# Substitutions in a minibinder against a THUMP domain-containing protein

The target is a THUMP domain-containing protein from Candidatus Marsarchaeota.

Target sequence: MTGPAWLKSDEDLECEEPKAYVVVCSKAGKENSAFTEALDVLILSEAKPVLLKRTKTGGVFVFSISKDAAGRARALFKRGCAAISNVLYGEKVFTNMHELEGVLKSERVSIRIREKGDAFKDLQERSGSKASVLEVFEECAFLCTQKWV

Starting binder sequence: DIDDIFEGHFPVFEEIINANPDKSKLYMKLPNNLWAYYDRDKGTLTAYKLIDDELYVRRYKLVKQ

Modelled complex:
Amino acid sequence: MTGPAWLKSDEDLECEEPKAYVVVCSKAGKENSAFTEALDVLILSEAKPVLLKRTKTGGVFVFSISKDAAGRARALFKRGCAAISNVLYGEKVFTNMHELEGVLKSERVSIRIREKGDAFKDLQERSGSKASVLEVFEECAFLCTQKWV
Amino acid sequence: DIDDIFEGHFPVFEEIINANPDKSKLYMKLPNNLWAYYDRDKGTLTAYKLIDDELYVRRYKLVKQ
């Protein structure tokens, strides 16, 4: 039985929506609180969050969200978060260095390496715009183009 | 066994939904990292449970009677 008689599973609900990505950084020592606080915001926003990454320390995490929910999510994050120090938003993810060649030519894009891995082993951290940040993980990199918090 | 994660919570979801007939959208936050979002206009319920850094999600449609 997959649920009560008044409900049935709907496997088609989550495919086909445009996706965006939110990178969240916790305040030091508040990693678990930040994690649930971000989920509260995203679920209340009807953003349909999916957890894509959480660093080993637990202090940086990435959700995919429904792009249509971005405005609501931004507004709720900006009203204040007790445990979150930074929220970045973007619409692009990359899985190899070749895909990044165009992005890397822009000197304005900051590069933050959160996890080392073979896919992006030749990347080095660099400072640029605080609102244009490539957040790099072991097997994927997220280009963030807005700073919400 | 994903269905077992949510099975015991459906009576609570139903109670909250029925107690709020005038609200078209219901955000529900319950103890132990359990959430649900009900959209009355679409007849959809999305349930979320966080267990050991894994977020479990199930989506449902209202069965018409």

All structures and outcomes here are computed predictions, and none is an experimental measurement.

## Y27->F

What happens when Y27, in the binder's first strand, loses its hydroxyl?

Result: The modelled interaction gets stronger, and this candidate becomes the parent. F27 packs against target I43 and L44 as tyrosine did, and binder Y37 now reaches I43 too. A purely nonpolar ring probably suits this hydrophobic helix surface better. Elsewhere, binder D3 gains a salt bridge to target K8.

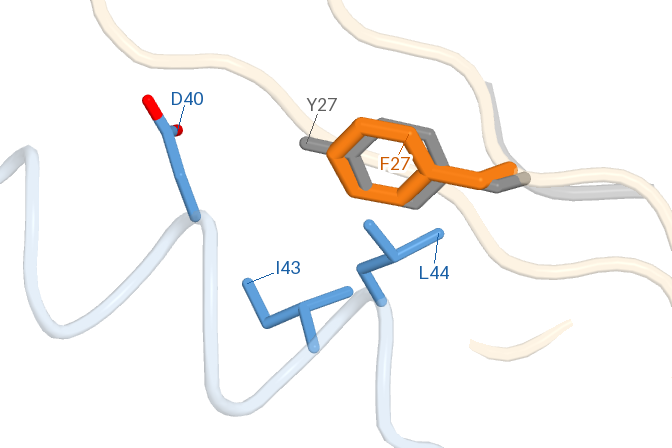
Y27->F beside target D40, I43 and L44, with the old side chain gray, the new one orange and target residues blue. Only one of the repeated predictions is pictured each time, with dashes for its possible hydrogen bonds; the description keeps to bonds found in a majority of the models.

## F27->V

How does valine compare at the same position?

Result: It is far inferior by the score, so F27 stays. V27 touches target L44 and E46 but loses I43, as does binder Y37. Valine seems too short to cover the hydrophobic pair.

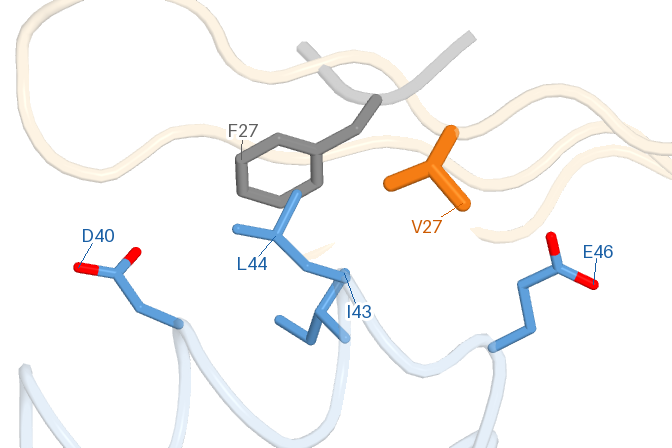
F27->V with target D40, I43, L44 and E46.

## V63->Y

What does an aromatic ring do in the binder's tail?

Result: The score is essentially unchanged, and the parent keeps V63. Both residues pack on target A5 and L7 and form a backbone hydrogen bond with A5. That bond needs no particular side chain, which may explain the tolerance.

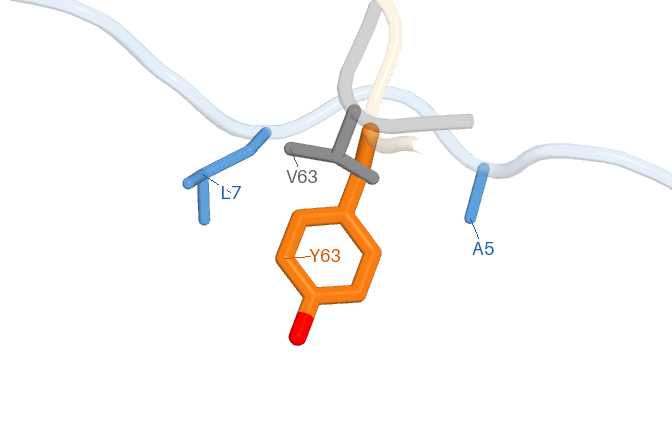
V63->Y with target A5 and L7.

## K29->Y/K61->R

How does the binder respond to replacing lysines in its first and fourth strands?

Result: This candidate is much less likely to bind, by the model, and is dropped. In the parent, K29 forms a salt bridge with target D40, and K61 bonds to target L7 through the backbone. The candidate has no reliable placement. Tyrosine cannot supply the charge, a plausible cause, but the two substitutions are not separated.

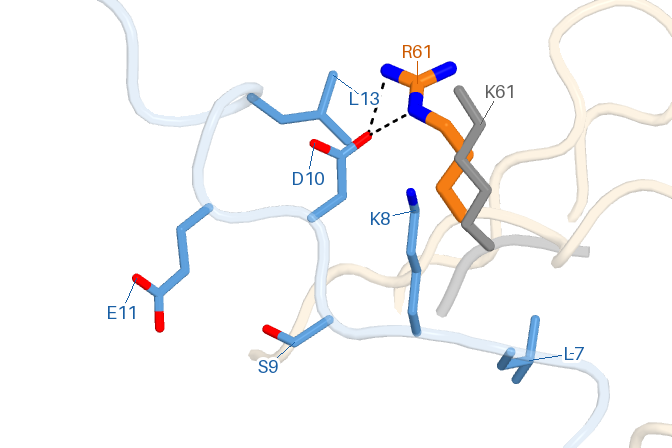
K61->R with target L7, K8, S9, D10, E11 and L13.

## K25->Y

What follows from placing tyrosine earlier in the first strand?

Result: The modelled interaction gets much weaker, and K25 is retained. The lysine pairs with target E46, whereas with tyrosine the model cannot settle on a binding arrangement. Losing a positive charge beside that glutamate may be responsible.

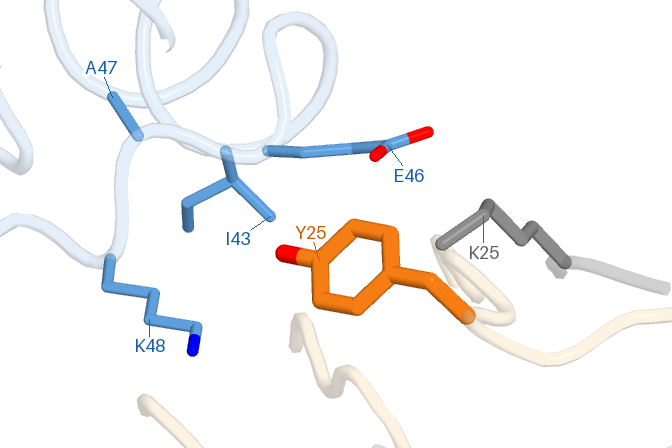
K25->Y with target I43, E46, A47 and K48.

## E14->F/K25->R

What about phenylalanine in the first helix together with arginine at position 25?

Result: By the score, the pair is far inferior, and neither is kept. The parent's E14 packs against and hydrogen-bonds to target W6, while K25 pairs with target E46. No trustworthy pose emerges for the candidate. Arginine preserves the charge and phenylalanine cannot preserve the hydrogen bond, so E14->F is a suspect, though either could be at fault.

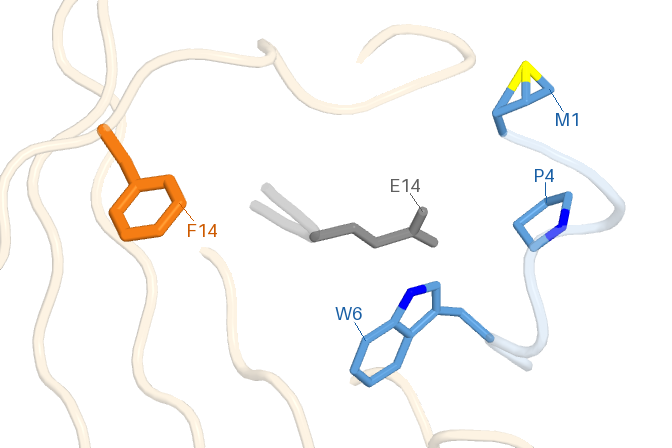
E14->F near target M1, P4 and W6, with the variant laid onto the parent's pose.

## T46->D

How does an added negative charge in the third strand fare?

Result: The modelled interaction holds about level, and the parent stands. T46 has no consistent target contact, and D46 only grazes target L13 and K48. Despite the opposite charges, no salt bridge appears.

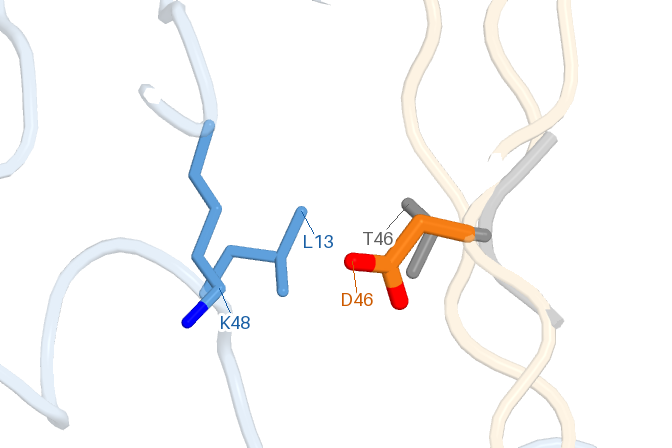
T46->D with target L13 and K48.

## L45->W

What does tryptophan do one position earlier in that strand?

Result: Binding becomes much less likely, by the model, so L45 stays. Leucine packs on target W6, whereas tryptophan meets target L7 and the binder shifts. Binder F10 loses its packing on W6, and binder E14 its hydrogen bond. The bulky ring appears to disrupt the cluster around W6.

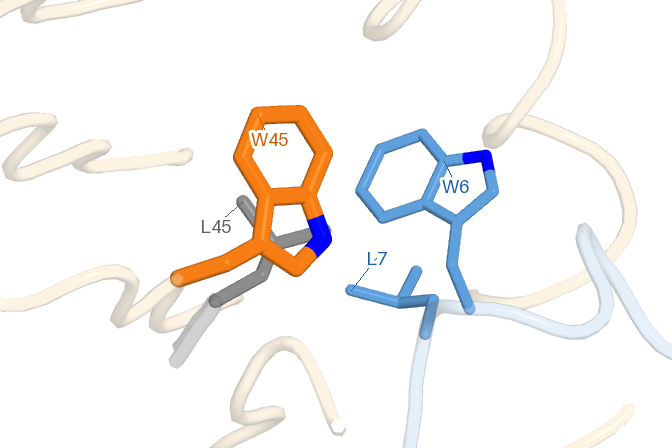
L45->W with target W6 and L7.

## L62->I

Does it matter which leucine isomer ends the fourth strand?

Result: The isoleucine candidate is inferior by the score and is set aside. L62 rests against target A5 and W6, but I62 only brushes W6 and L7, and binder Y38 also loses W6. Branching closer to the backbone probably fits this spot less well.

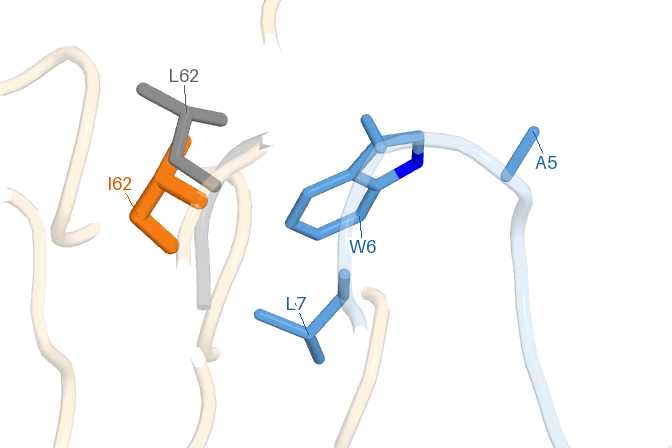
L62->I with target A5, W6 and L7.

## L55->K

What is the effect of lysine at position 55, in the fourth strand?

Result: The model rates binding far less likely, and the parent is unchanged. L55 packs on target L39, while the lysine candidate cannot be placed with confidence. A charged group is probably costly on this nonpolar surface.

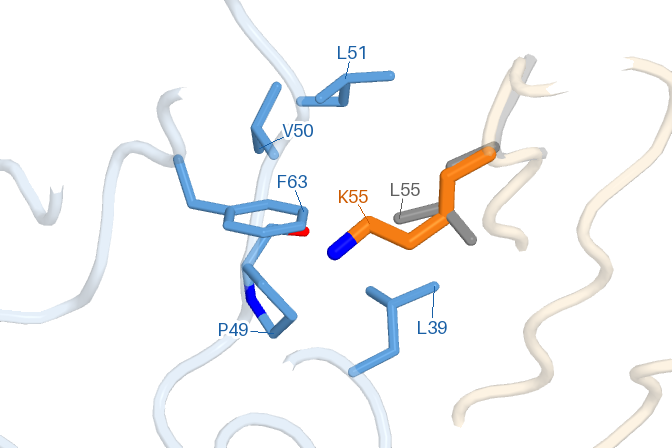
L55->K near target L39, P49, V50, L51 and F63, with the variant laid onto the parent's pose.

## I17->F

How does a larger hydrophobic residue behave in the first helix?

Result: The modelled interaction weakens, so I17 remains. Isoleucine packs on target W6, but phenylalanine finds no lasting target contact. Its rigid ring may be unable to adopt the same position.

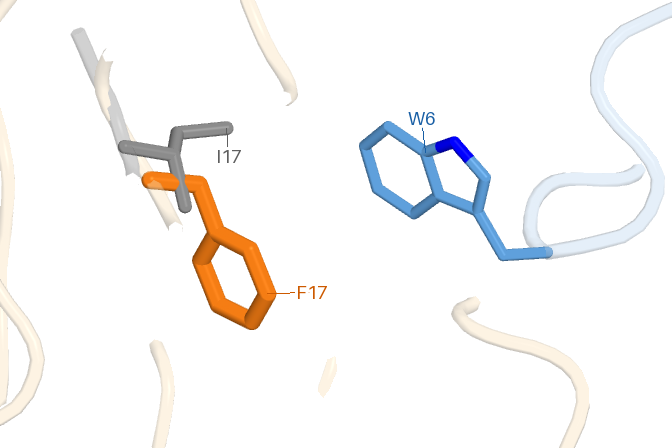
I17->F with target W6.

## F10->L/D53->G

What comes of leucine in the first helix plus glycine in the turn before the fourth strand?

Result: This candidate is less likely to bind, by the model, and is discarded. L10 still packs on target W6, although binder E14 loses its contacts there. G53 gives up the salt bridge to target R54 and merely skims target F35 and L51. Either substitution could account for the decline.

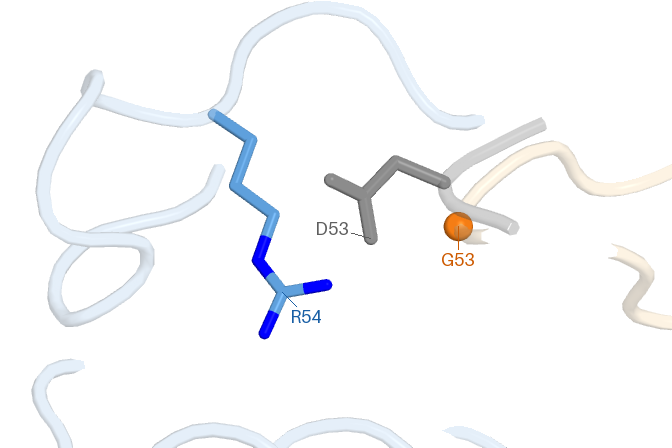
D53->G with target R54.

## F27->M

How does flexible methionine compare with the ring at position 27?

Result: Methionine is inferior by the score, and F27 stays. M27 holds target I43 but loses L44, and binder Y37 again loses I43. Together with the valine result, this suggests that the site favors a ring broad enough to span both residues.

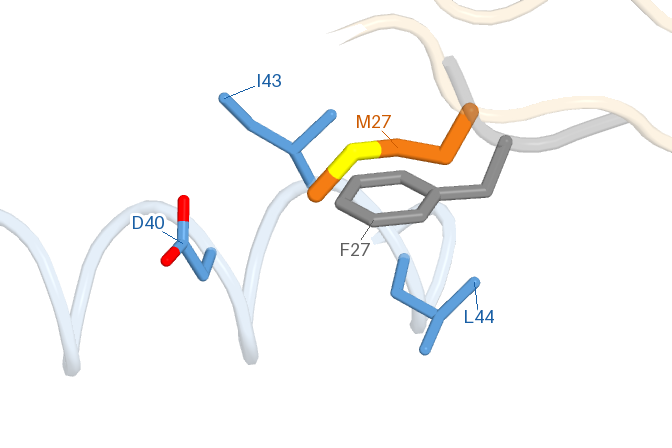
F27->M with target D40, I43 and L44.

## L50->V

What happens when the third strand's L50 is shortened?

Result: The modelled interaction strengthens, making this the new parent. Both side chains pack on target F35, but the binder shifts. Binder L55 gains target L51, binder F10 moves from target W6 to G3 and P4, and binder I17 loses W6. The smaller residue may let the sheet seat better, though these mixed changes give no clear explanation.

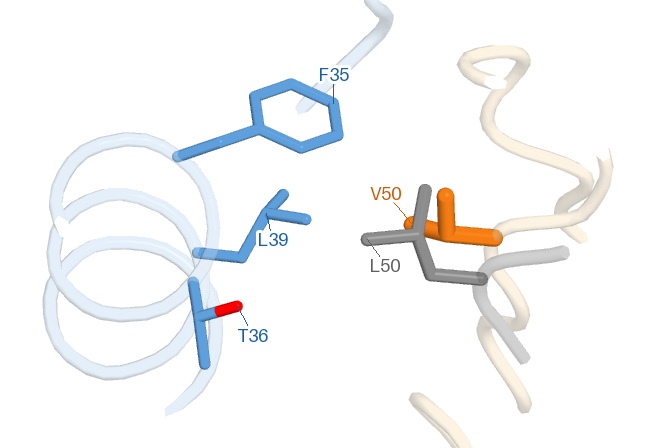
L50->V with target F35, T36 and L39.

## W35->R/E54->Q

How do arginine in the second strand and glutamine in the fourth fare together?

Result: The modelled interaction gets far weaker, and both are rejected. W35 packs on target T36, L39 and I43 and hydrogen-bonds to D40. R35 makes a salt bridge with D40 but loses L39 and I43. Position 54 loses only a faint contact with target L51. The binder shifts, and its K25 parts from target E46. Lost tryptophan packing is the likelier cause, although it is not tested alone.

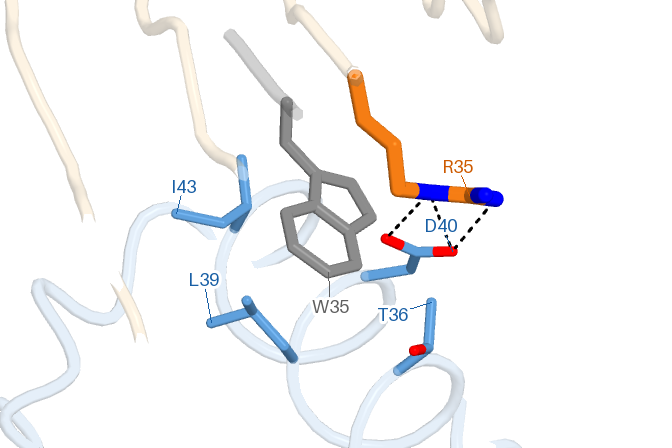
W35->R with target T36, L39, D40 and I43.

## A36->G

What does removing a methyl group from the second strand do?

Result: The model finds binding about equally likely, and A36 is kept. The pose moves, but neither residue has a persistent target contact, consistent with a minor role in recognition.

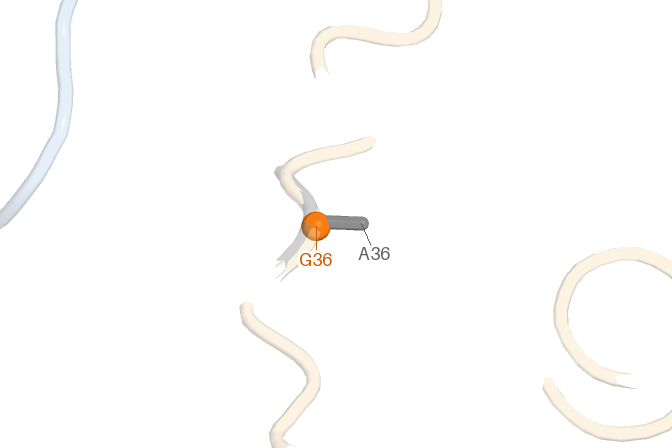
A36->G, with the old binder laid onto the new pose and no target residue close enough to draw.

## R59->W

How does tryptophan compare with arginine in the fourth strand?

Result: The two are about even by the score, so the parent keeps R59. Arginine packs on target L13 but sits near the like-charged target K48. Tryptophan removes that repulsion, packs on target D10 and V50 and forms a backbone hydrogen bond with D10. These gains may simply offset the lost L13 contact.

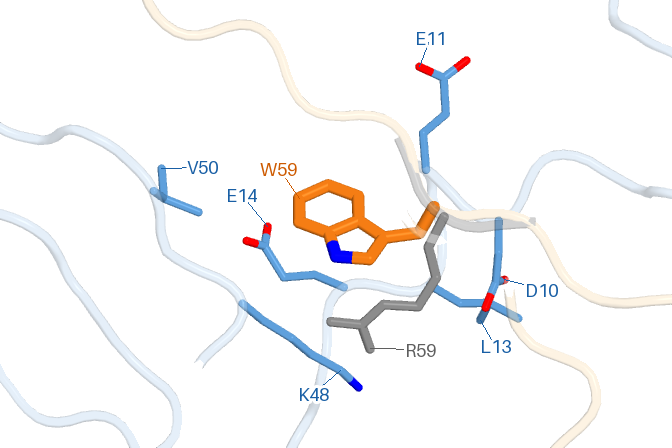
R59->W with target D10, E11, L13, E14, K48 and V50.

## N33->L/T46->D

What happens when leucine in the loop before the second strand accompanies aspartate at position 46?

Result: This candidate is more likely to bind, by the model, and becomes the parent. Like N33, L33 only brushes target T36, and D46 lightly touches target K48. Farther away, binder F10 returns to target W6, and binder D3 regains its salt bridge with target K8. T46->D alone made little difference, but on an earlier parent, so neither substitution can take the credit. Their own contacts do not explain the gain.

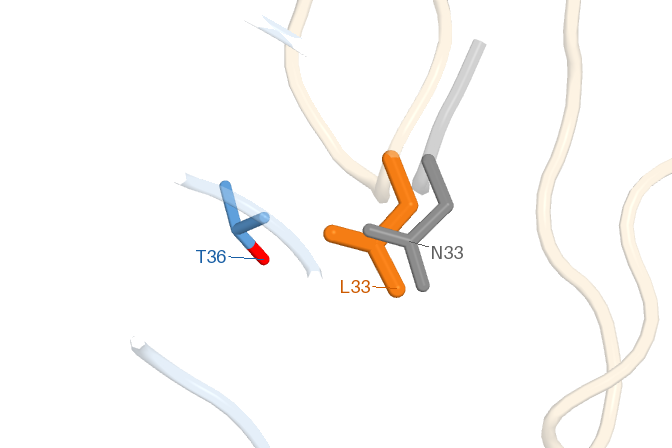
N33->L with target T36.

## L55->A

What does alanine do at position 55?

Result: By the score it is far inferior, and L55 stays. Leucine packs on target L39 and L51, while alanine reaches only L51. Since lysine also fared poorly, the position seems to need both length and nonpolar character.

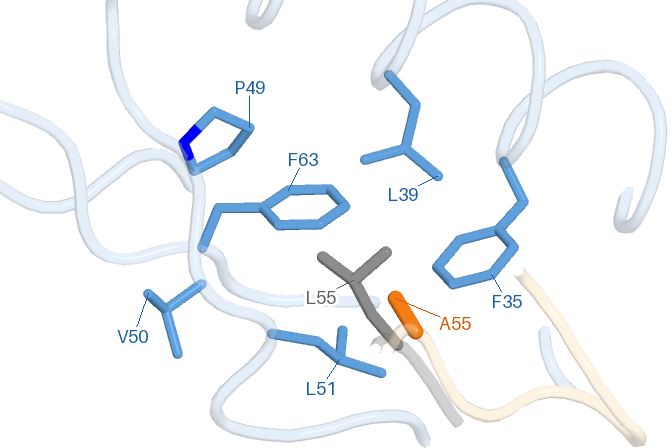
L55->A with target F35, L39, P49, V50, L51 and F63.

## The final design

The best design carries Y27->F/N33->L/T46->D/L50->V. Its modelled interaction is far stronger than that of the starting binder, and its interface is predicted with confidence.

Final binder sequence: DIDDIFEGHFPVFEEIINANPDKSKLFMKLPNLLWAYYDRDKGTLDAYKVIDDELYVRRYKLVKQ

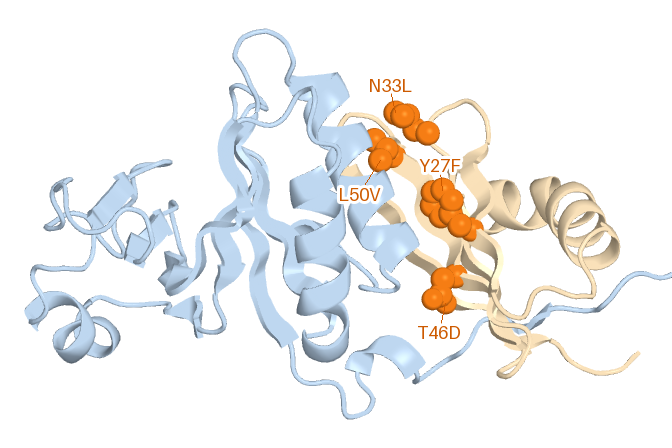
The final complex, with the target pale blue, the binder pale orange and side chains that differ from the start as orange spheres.

## What this target wants from a binder

The predictions favor nonpolar coverage of the target helix bearing F35, L39, I43 and L44. On the binder, this means phenylalanine at 27, tryptophan at 35, compact valine at 50 and leucine at 55.

Target W6 is a second anchor, surrounded by binder F10, I17, L45 and L62 and hydrogen-bonded by binder E14. Shape appears to matter here, since bulkier residues at 17 or 45 and isoleucine at 62 all weaken the modelled interaction. Binder residues 59, 61 and 63 bond through the backbone to target S9, L7 and A5, and 59 and 63 each tolerate an aromatic replacement.

The predictions also favor keeping binder K25, K29 and D53 opposite target E46, D40 and R54, although the evidence for the last two comes from paired substitutions. They argue against replacing the ring at 27 with valine or methionine, shortening or charging 55, and crowding W6.